# Side-chain swaps in a minibinder against an IS110-family transposase

The target is a transposase IS116/IS110/IS902 C-terminal domain-containing protein from Pseudomonadota.

Target sequence: MGALCQLHGHAQISRSIPGIGPVAATTLLALMPELGRLSPKQIAALAGLAPFARDSGRFRGQRSILGGRKRVRDALYMGALAAIRHCPRFKTFFQTLRDAGKPFKLALVAVSRKLLVTANAVIRDQIPFHA

Starting binder sequence: SEDYSKLFRVFSLLEPNLYVFPEHRAFFVKFPDREVFESVGITVEEFARLLERFLRERFGESFTLDADDFEAFVEFSSEEDLREFVRLIRGQ

Here is the predicted structure of the unmutated complex.
Amino acid sequence: MGALCQLHGHAQISRSIPGIGPVAATTLLALMPELGRLSPKQIAALAGLAPFARDSGRFRGQRSILGGRKRVRDALYMGALAAIRHCPRFKTFFQTLRDAGKPFKLALVAVSRKLLVTANAVIRDQIPFHA
Amino acid sequence: SEDYSKLFRVFSLLEPNLYVFPEHRAFFVKFPDREVFESVGITVEEFARLLERFLRERFGESFTLDADDFEAFVEFSSEEDLREFVRLIRGQ
């Protein structure tokens, strides 16, 4: 199986995830070759979605996110917004965080991280997402 | 009496990247490229400072702003404040 066939197959199985459309799937696979090969913590940290990134310098800490990782992060934000709107499981997860007092941005980042970890597992295991 | 013309000009150029969530009293904008800010003659930092000043002048302490080189999130205390903010930055 050639690299293009494997990449196409990974893009198709990734689209089973709510909020992950054709563009987002292609973006993740092209810009995160580590997908399916790292632990959940490692993949989240690599994308700049780990919960610890906001420890003190809110504005200054964010300036370290550059280049291709920004495009991954943007794709996941759009995916998260779609998932919250259209998938009861992600909507409930988001709302639980909001009800607990989390700022909108932090709750959105948490959903974005969950989508990335889900995509990592889908690619690793070759099992489509099941709501 | 700060001159906010550059603030509004940047928002007009960012219109496709503006996301409004009334149910969360929240506003999100993605910064596609730094060239938008350069074309207006300000930095992202200057934009963020103007935005914070504008928000404080119009809404007092009834907002939070989280901005970096790539995005800005604003959360308001009420949906009405969000709607007023959106009206102002769209020139309505």

Every structure and binding outcome here comes from computation rather than measurement.

## 1. Aspartate 66 to tyrosine

With aspartate 66 swapped to tyrosine in the binder's third strand, predicted binding worsens. Asp66 rests against the target's Lys105 and forms a salt bridge with it, which a neutral ring cannot do. Losing that charge pair is a plausible cause, although the mutant cannot be placed reliably on the target. The starting design remains the baseline.

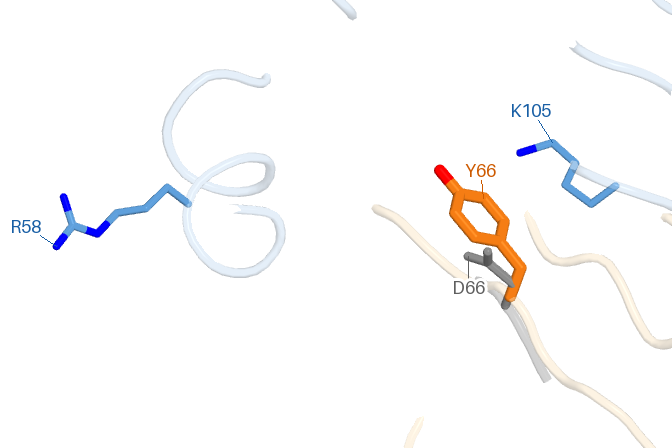
Aspartate 66 to tyrosine, with the old side chain in gray, the new one in orange and the target's Arg58 and Lys105 in blue. Throughout, dashed lines are the polar contacts of just the one model drawn; the text follows the consensus of the predictions, so the two can differ.

## 2. Proline 32 to glycine

Carrying the loop swap proline 32 to glycine, the binder is expected to attach about as firmly as before. Neither residue keeps steady contact with the target. Binder Phe31 loses its backbone hydrogen bond to target Lys70, and binder Glu45 leaves target Phe59, apparently at little cost. The swap is not retained.

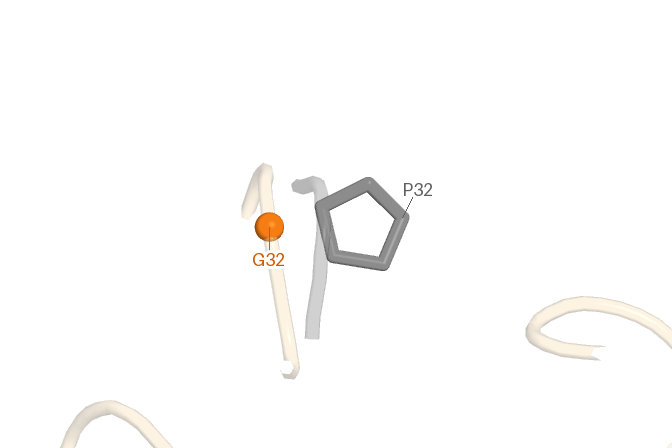
Proline 32 to glycine, with no target residue near enough to be drawn.

## 3. Aspartate 68 to tryptophan and phenylalanine 73 to glutamate

What aspartate 68 to tryptophan and phenylalanine 73 to glutamate produce together is far weaker predicted binding. Asp68, in the binder's third strand, only grazes the target's Phe59 and Lys105. Phe73, in the fourth, nestles among the target's Tyr77, Phe104, Lys105 and Leu108. A carboxylate probably suits that largely nonpolar patch poorly, but the mutant gives no dependable complex, and this pairing cannot separate the two swaps. Both are dropped.

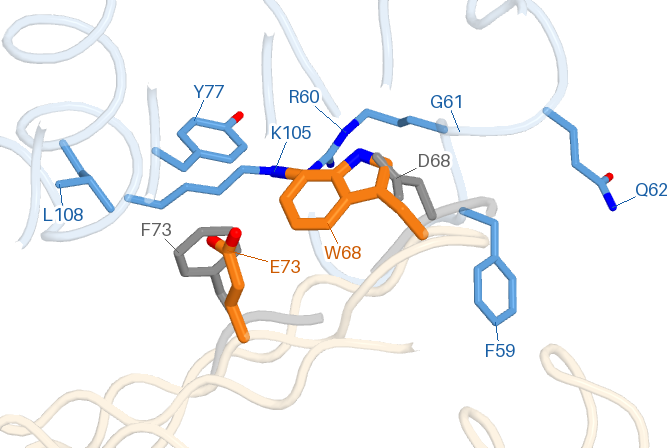
Aspartate 68 to tryptophan and phenylalanine 73 to glutamate, with target residues including Phe59, Tyr77, Lys105 and Leu108.

## 4. Phenylalanine 28 to methionine

Swapping phenylalanine 28 to methionine, in the second strand, leaves the design a stronger binder in the prediction. Both side chains lie against the target's Tyr77, so the contacts alone do not explain the gain. Slender, flexible methionine may fit beside that tyrosine more easily than a rigid ring does. This mutant becomes the baseline.

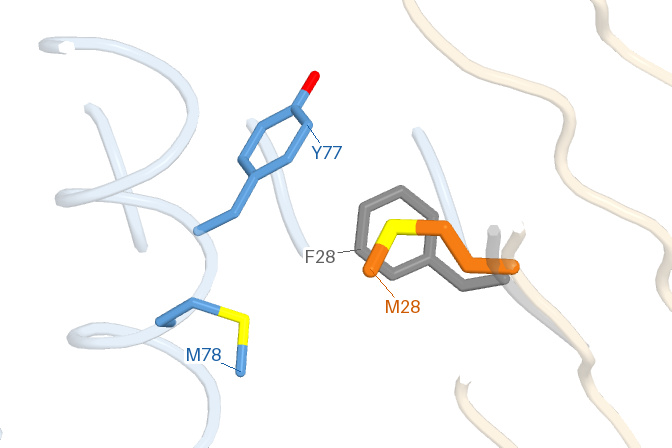
Phenylalanine 28 to methionine, beside the target's Tyr77 and Met78.

## 5. Alanine 26 to phenylalanine

Should the binder carry alanine 26 to phenylalanine in its second strand, its affinity is predicted to fall. The new ring touches the target's Phe104, as alanine does, but the binder's Phe21 and Phe73 both lose contact with that residue. The added bulk seems to crowd out neighbours that a methyl group leaves room for. Ala26 stays.

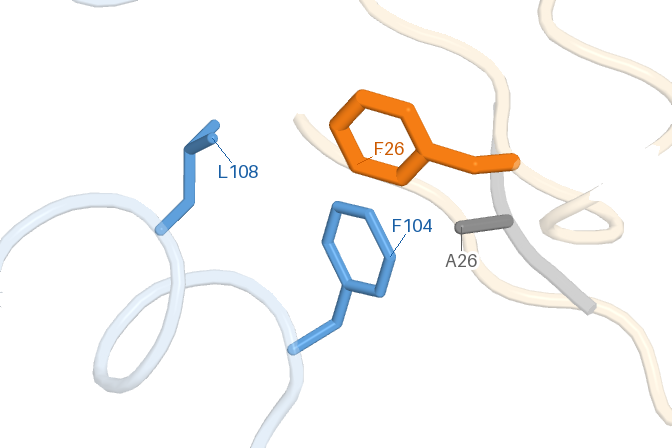
Alanine 26 to phenylalanine, with the target's Phe104 and Leu108.

## 6. Phenylalanine 73 to glutamate

With phenylalanine 73 to glutamate as the binder's only new swap, the computed verdict is much worse binding. No trustworthy bound arrangement emerges once the ring facing the target's Tyr77, Phe104, Lys105 and Leu108 is gone. This swap is therefore damaging even without a tryptophan at binder position 68, probably because it removes hydrophobic packing and introduces a charge that is costly to bury. The baseline is unchanged.

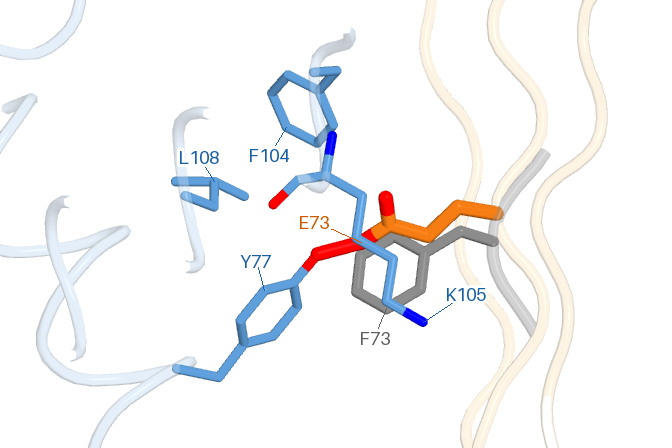
Phenylalanine 73 to glutamate, among the target's Tyr77, Phe104, Lys105 and Leu108.

## 7. Histidine 24 to leucine

Carrying histidine 24 to leucine, in the loop before its second strand, the binder is predicted to attach less firmly. Leucine preserves histidine's contacts with the target's Phe94 and Phe104, but the surroundings shift. Binder Phe21 leaves target Phe104, and binder Glu71 loses its hydrogen bond to target Tyr77. Binder Glu75 now leans on Phe104 but no longer hydrogen-bonds to its backbone. Leucine's branched shape may alter how the binder sits, and the swap is discarded.

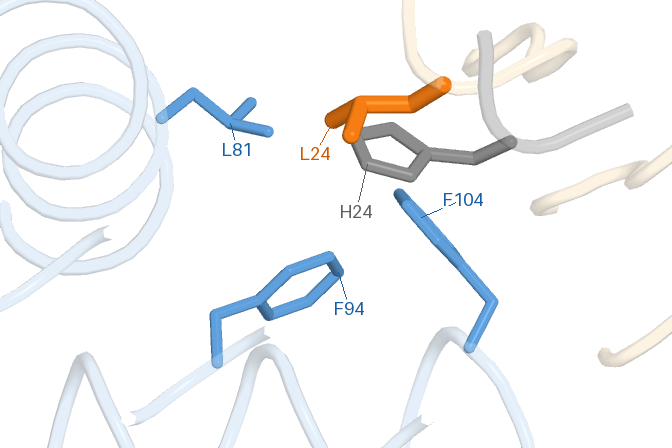
Histidine 24 to leucine, near the target's Leu81, Phe94 and Phe104.

## 8. Aspartate 69 to tyrosine and glutamate 75 to tryptophan

Together, aspartate 69 to tyrosine and glutamate 75 to tryptophan produce much weaker modelled binding. The binder's loop residue Asp69 merely brushes target Arg63. Glu75, in its fourth strand, forms a salt bridge with target Arg98 and a hydrogen bond to the backbone of target Phe104. Tryptophan cannot stand in for that carboxylate, making it the likelier culprit, though neither swap is isolated and the mutant's placement is uncertain. Neither is kept.

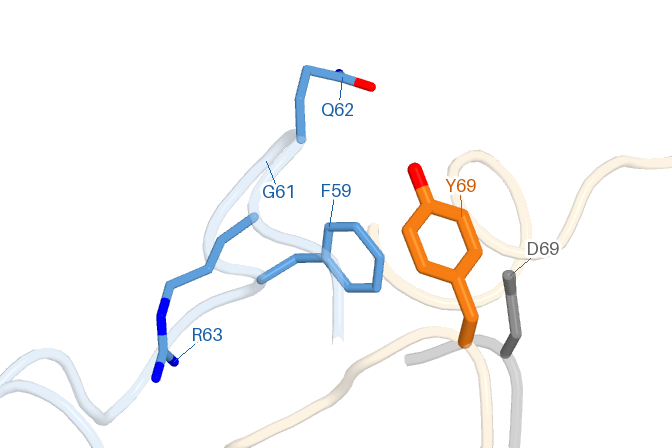
Aspartate 69 to tyrosine, with the target's Phe59, Gly61, Gln62 and Arg63.

## 9. Phenylalanine 73 to leucine

The swap of phenylalanine 73 to leucine is predicted to leave a weaker binder. Leucine still meets the target's Phe104 and Lys105 but no longer reaches Tyr77 or Leu108. The penalty is milder than with glutamate, suggesting that nonpolar character does part of the job, while spanning the patch takes a broad ring. The baseline keeps Phe73.

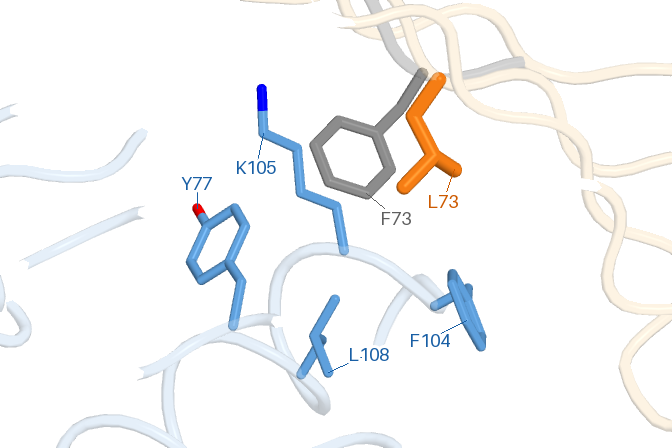
Phenylalanine 73 to leucine, with the target's Tyr77, Phe104, Lys105 and Leu108.

## 10. Phenylalanine 70 to aspartate and alanine 72 to isoleucine

Should the binder carry both phenylalanine 70 to aspartate and alanine 72 to isoleucine, its affinity is expected to rise. The binder's loop residue Phe70 lies against the target's Arg63, Ile65 and Lys70. Aspartate stays against Lys70 and forms salt bridges with it and with target Arg73, a natural match for this basic surface.

Binder position 72, in the fourth strand, makes no lasting target contact with either side chain. Charge pairing is the more visible explanation, but isoleucine favors strands and could help by steadying the fold. Both swaps enter the baseline.

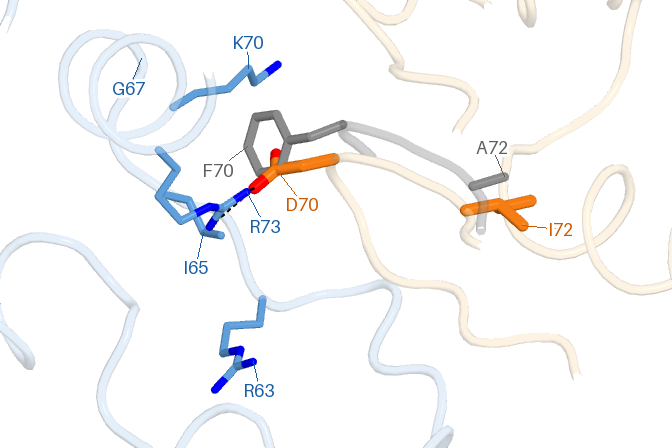
Phenylalanine 70 to aspartate and alanine 72 to isoleucine, with target residues including Arg63, Ile65, Lys70 and Arg73.

## 11. Aspartate 69 to serine and glutamate 75 to tryptophan

With aspartate 69 to serine and glutamate 75 to tryptophan in the binder, predicted binding worsens sharply. Binder Asp69 has no regular target partner in this baseline, whereas Glu75 engages the target's Arg98 and Phe104. The mutant has no well-defined binding mode. Trp75 now fares badly alongside both a large and a small residue at position 69, which strengthens the suspicion against it without isolating it. The baseline stands.

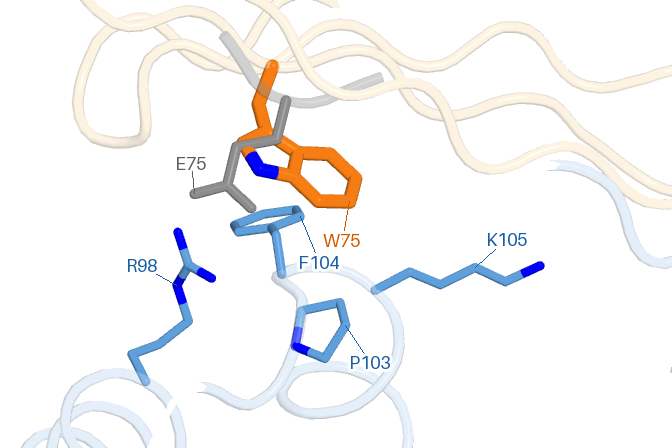
Glutamate 75 to tryptophan, with the target's Arg98, Pro103, Phe104 and Lys105.

## 12. Histidine 24 to serine

Carrying histidine 24 to serine, the binder is expected to attach far less firmly. The short side chain retains contact with target Phe104 but gives up Phe94. Further away, target Tyr77 loses its packing with the binder's Met28 and Phe73 and its hydrogen bond to Glu71. In this background, shrinking the loop residue appears to loosen the wider interface, and the mutant is set aside.

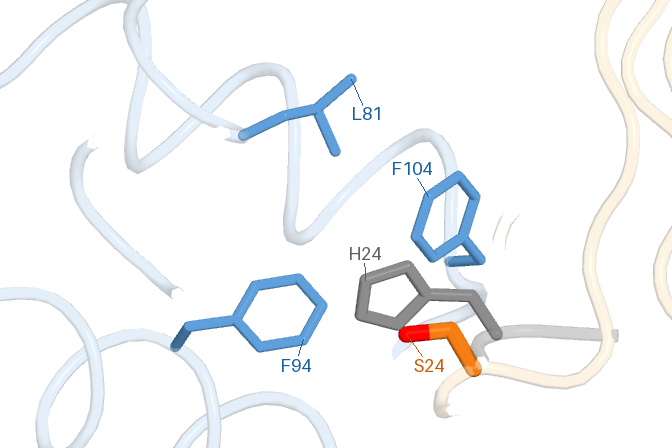
Histidine 24 to serine, near the target's Leu81, Phe94 and Phe104.

## 13. Alanine 67 to methionine

What alanine 67 to methionine produces, in the binder's third strand, is far weaker predicted binding. Neither residue touches the target consistently, although binder Phe73 loses contact with target Leu108. The longer side chain may disturb the binder's seating indirectly, but the contacts do not account for so large a drop. Ala67 remains.

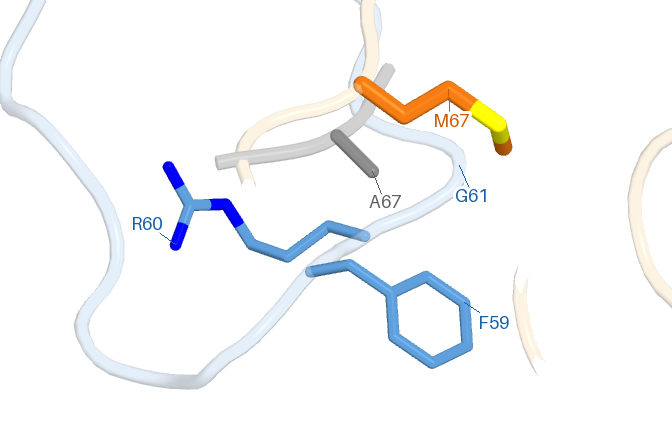
Alanine 67 to methionine, with the target's Phe59, Arg60 and Gly61.

## 14. Histidine 24 to serine and lysine 30 to leucine

Combining histidine 24 to serine with lysine 30 to leucine leaves a stronger binder in the model. Lys30, in the binder's second strand, forms a salt bridge with target Asp74. Leucine gives up that pairing but lies against both Asp74 and target Tyr77. Binder Ser24 again keeps target Phe104 and loses Phe94, this time adding a backbone hydrogen bond to target Arg98.

Elsewhere, binder Ala48 meets target Phe59, and binder Ala67 and Asp68 engage target Arg58. Binder Glu23 loses its salt bridge to target Arg85, and binder Met28 withdraws from Tyr77.

Because Ser24 alone does badly on the same baseline, Leu30 accounts for the reversal, perhaps by giving Tyr77 fresh nonpolar support. Whether it would help with His24 retained is untested. Both swaps are carried forward.

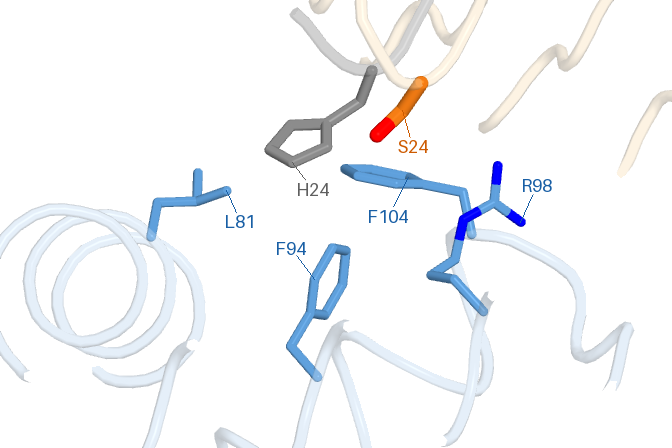
Histidine 24 to serine, with the target's Leu81, Phe94, Arg98 and Phe104.

## 15. Glutamate 75 to aspartate

Should the binder carry glutamate 75 to aspartate, its computed affinity rises. The shorter acid preserves the salt bridge to target Arg98 and the hydrogen bond to the backbone of target Phe104, and it also settles against target Pro103. The gain comes even though binder residues 67 to 69 lose their contacts with target Arg58. Holding the same charge on a shorter arm may allow a closer fit. Asp75 joins the baseline.

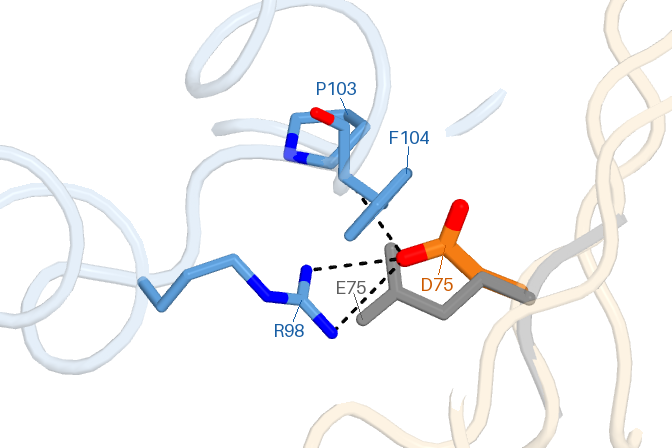
Glutamate 75 to aspartate, with the old binder laid onto the new pose beside the target's Arg98, Pro103 and Phe104.

## 16. Methionine 28 to isoleucine

For methionine 28 to isoleucine in the binder, the predicted verdict is much worse binding. Met28 by now only skims the target's Met78, Leu81 and Leu108, yet the mutant cannot be positioned with any certainty. Such light contacts explain little. Since methionine also outperforms phenylalanine, in an earlier background, the site may prefer a flexible, unbranched chain. Met28 is retained.

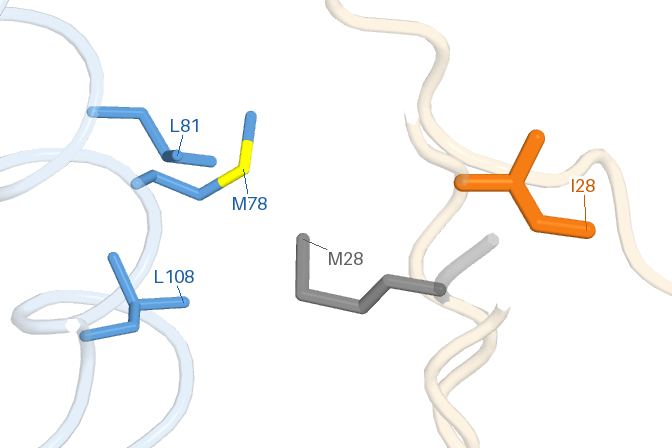
Methionine 28 to isoleucine, with the target's Met78, Leu81 and Leu108.

## The resulting design and the target's preferences

The best design is mutant 15, which has a confidently modelled interface and is predicted to bind far better than the start. It carries histidine 24 to serine, phenylalanine 28 to methionine, lysine 30 to leucine, phenylalanine 70 to aspartate, alanine 72 to isoleucine and glutamate 75 to aspartate.

Final binder sequence: SEDYSKLFRVFSLLEPNLYVFPESRAFMVLFPDREVFESVGITVEEFARLLERFLRERFGESFTLDADDDEIFVDFSSEEDLREFVRLIRGQ

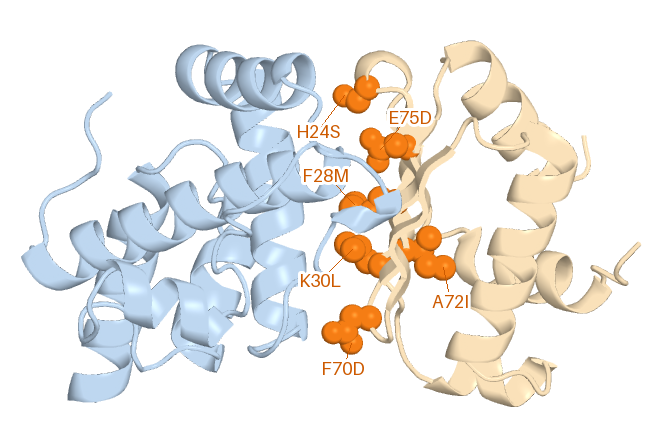
The whole final complex, with the target in pale blue, the binder in pale orange and the side chains that differ from the start as orange spheres.

The predictions favor a closely fitted nonpolar centre. An aromatic ring at binder position 73 spans the target's Tyr77, Phe104, Lys105 and Leu108, with a small residue at 26 and flexible methionine at 28 nearby. Leucine at 30 covers target Tyr77, and serine at 24 is favored only in its company. The binder's Tyr19 and Phe21 extend this surface to target Met78 and Leu81, though neither is varied.

Around that centre, the predictions favor acids facing the target's basic residues. Binder Asp66 and Asp68 pair with target Lys105, as does Glu71, which also hydrogen-bonds to target Tyr77. Binder Asp70, introduced together with Ile72, meets target Lys70 and Arg73, and a short acid at 75 links target Arg98 to the Phe104 backbone.

The modelled results argue against a charged or smaller side chain at binder position 73, added bulk at 26 or 67, leucine at 24, isoleucine at 28, and an aromatic ring in place of the acid at 66 or, probably, at 75.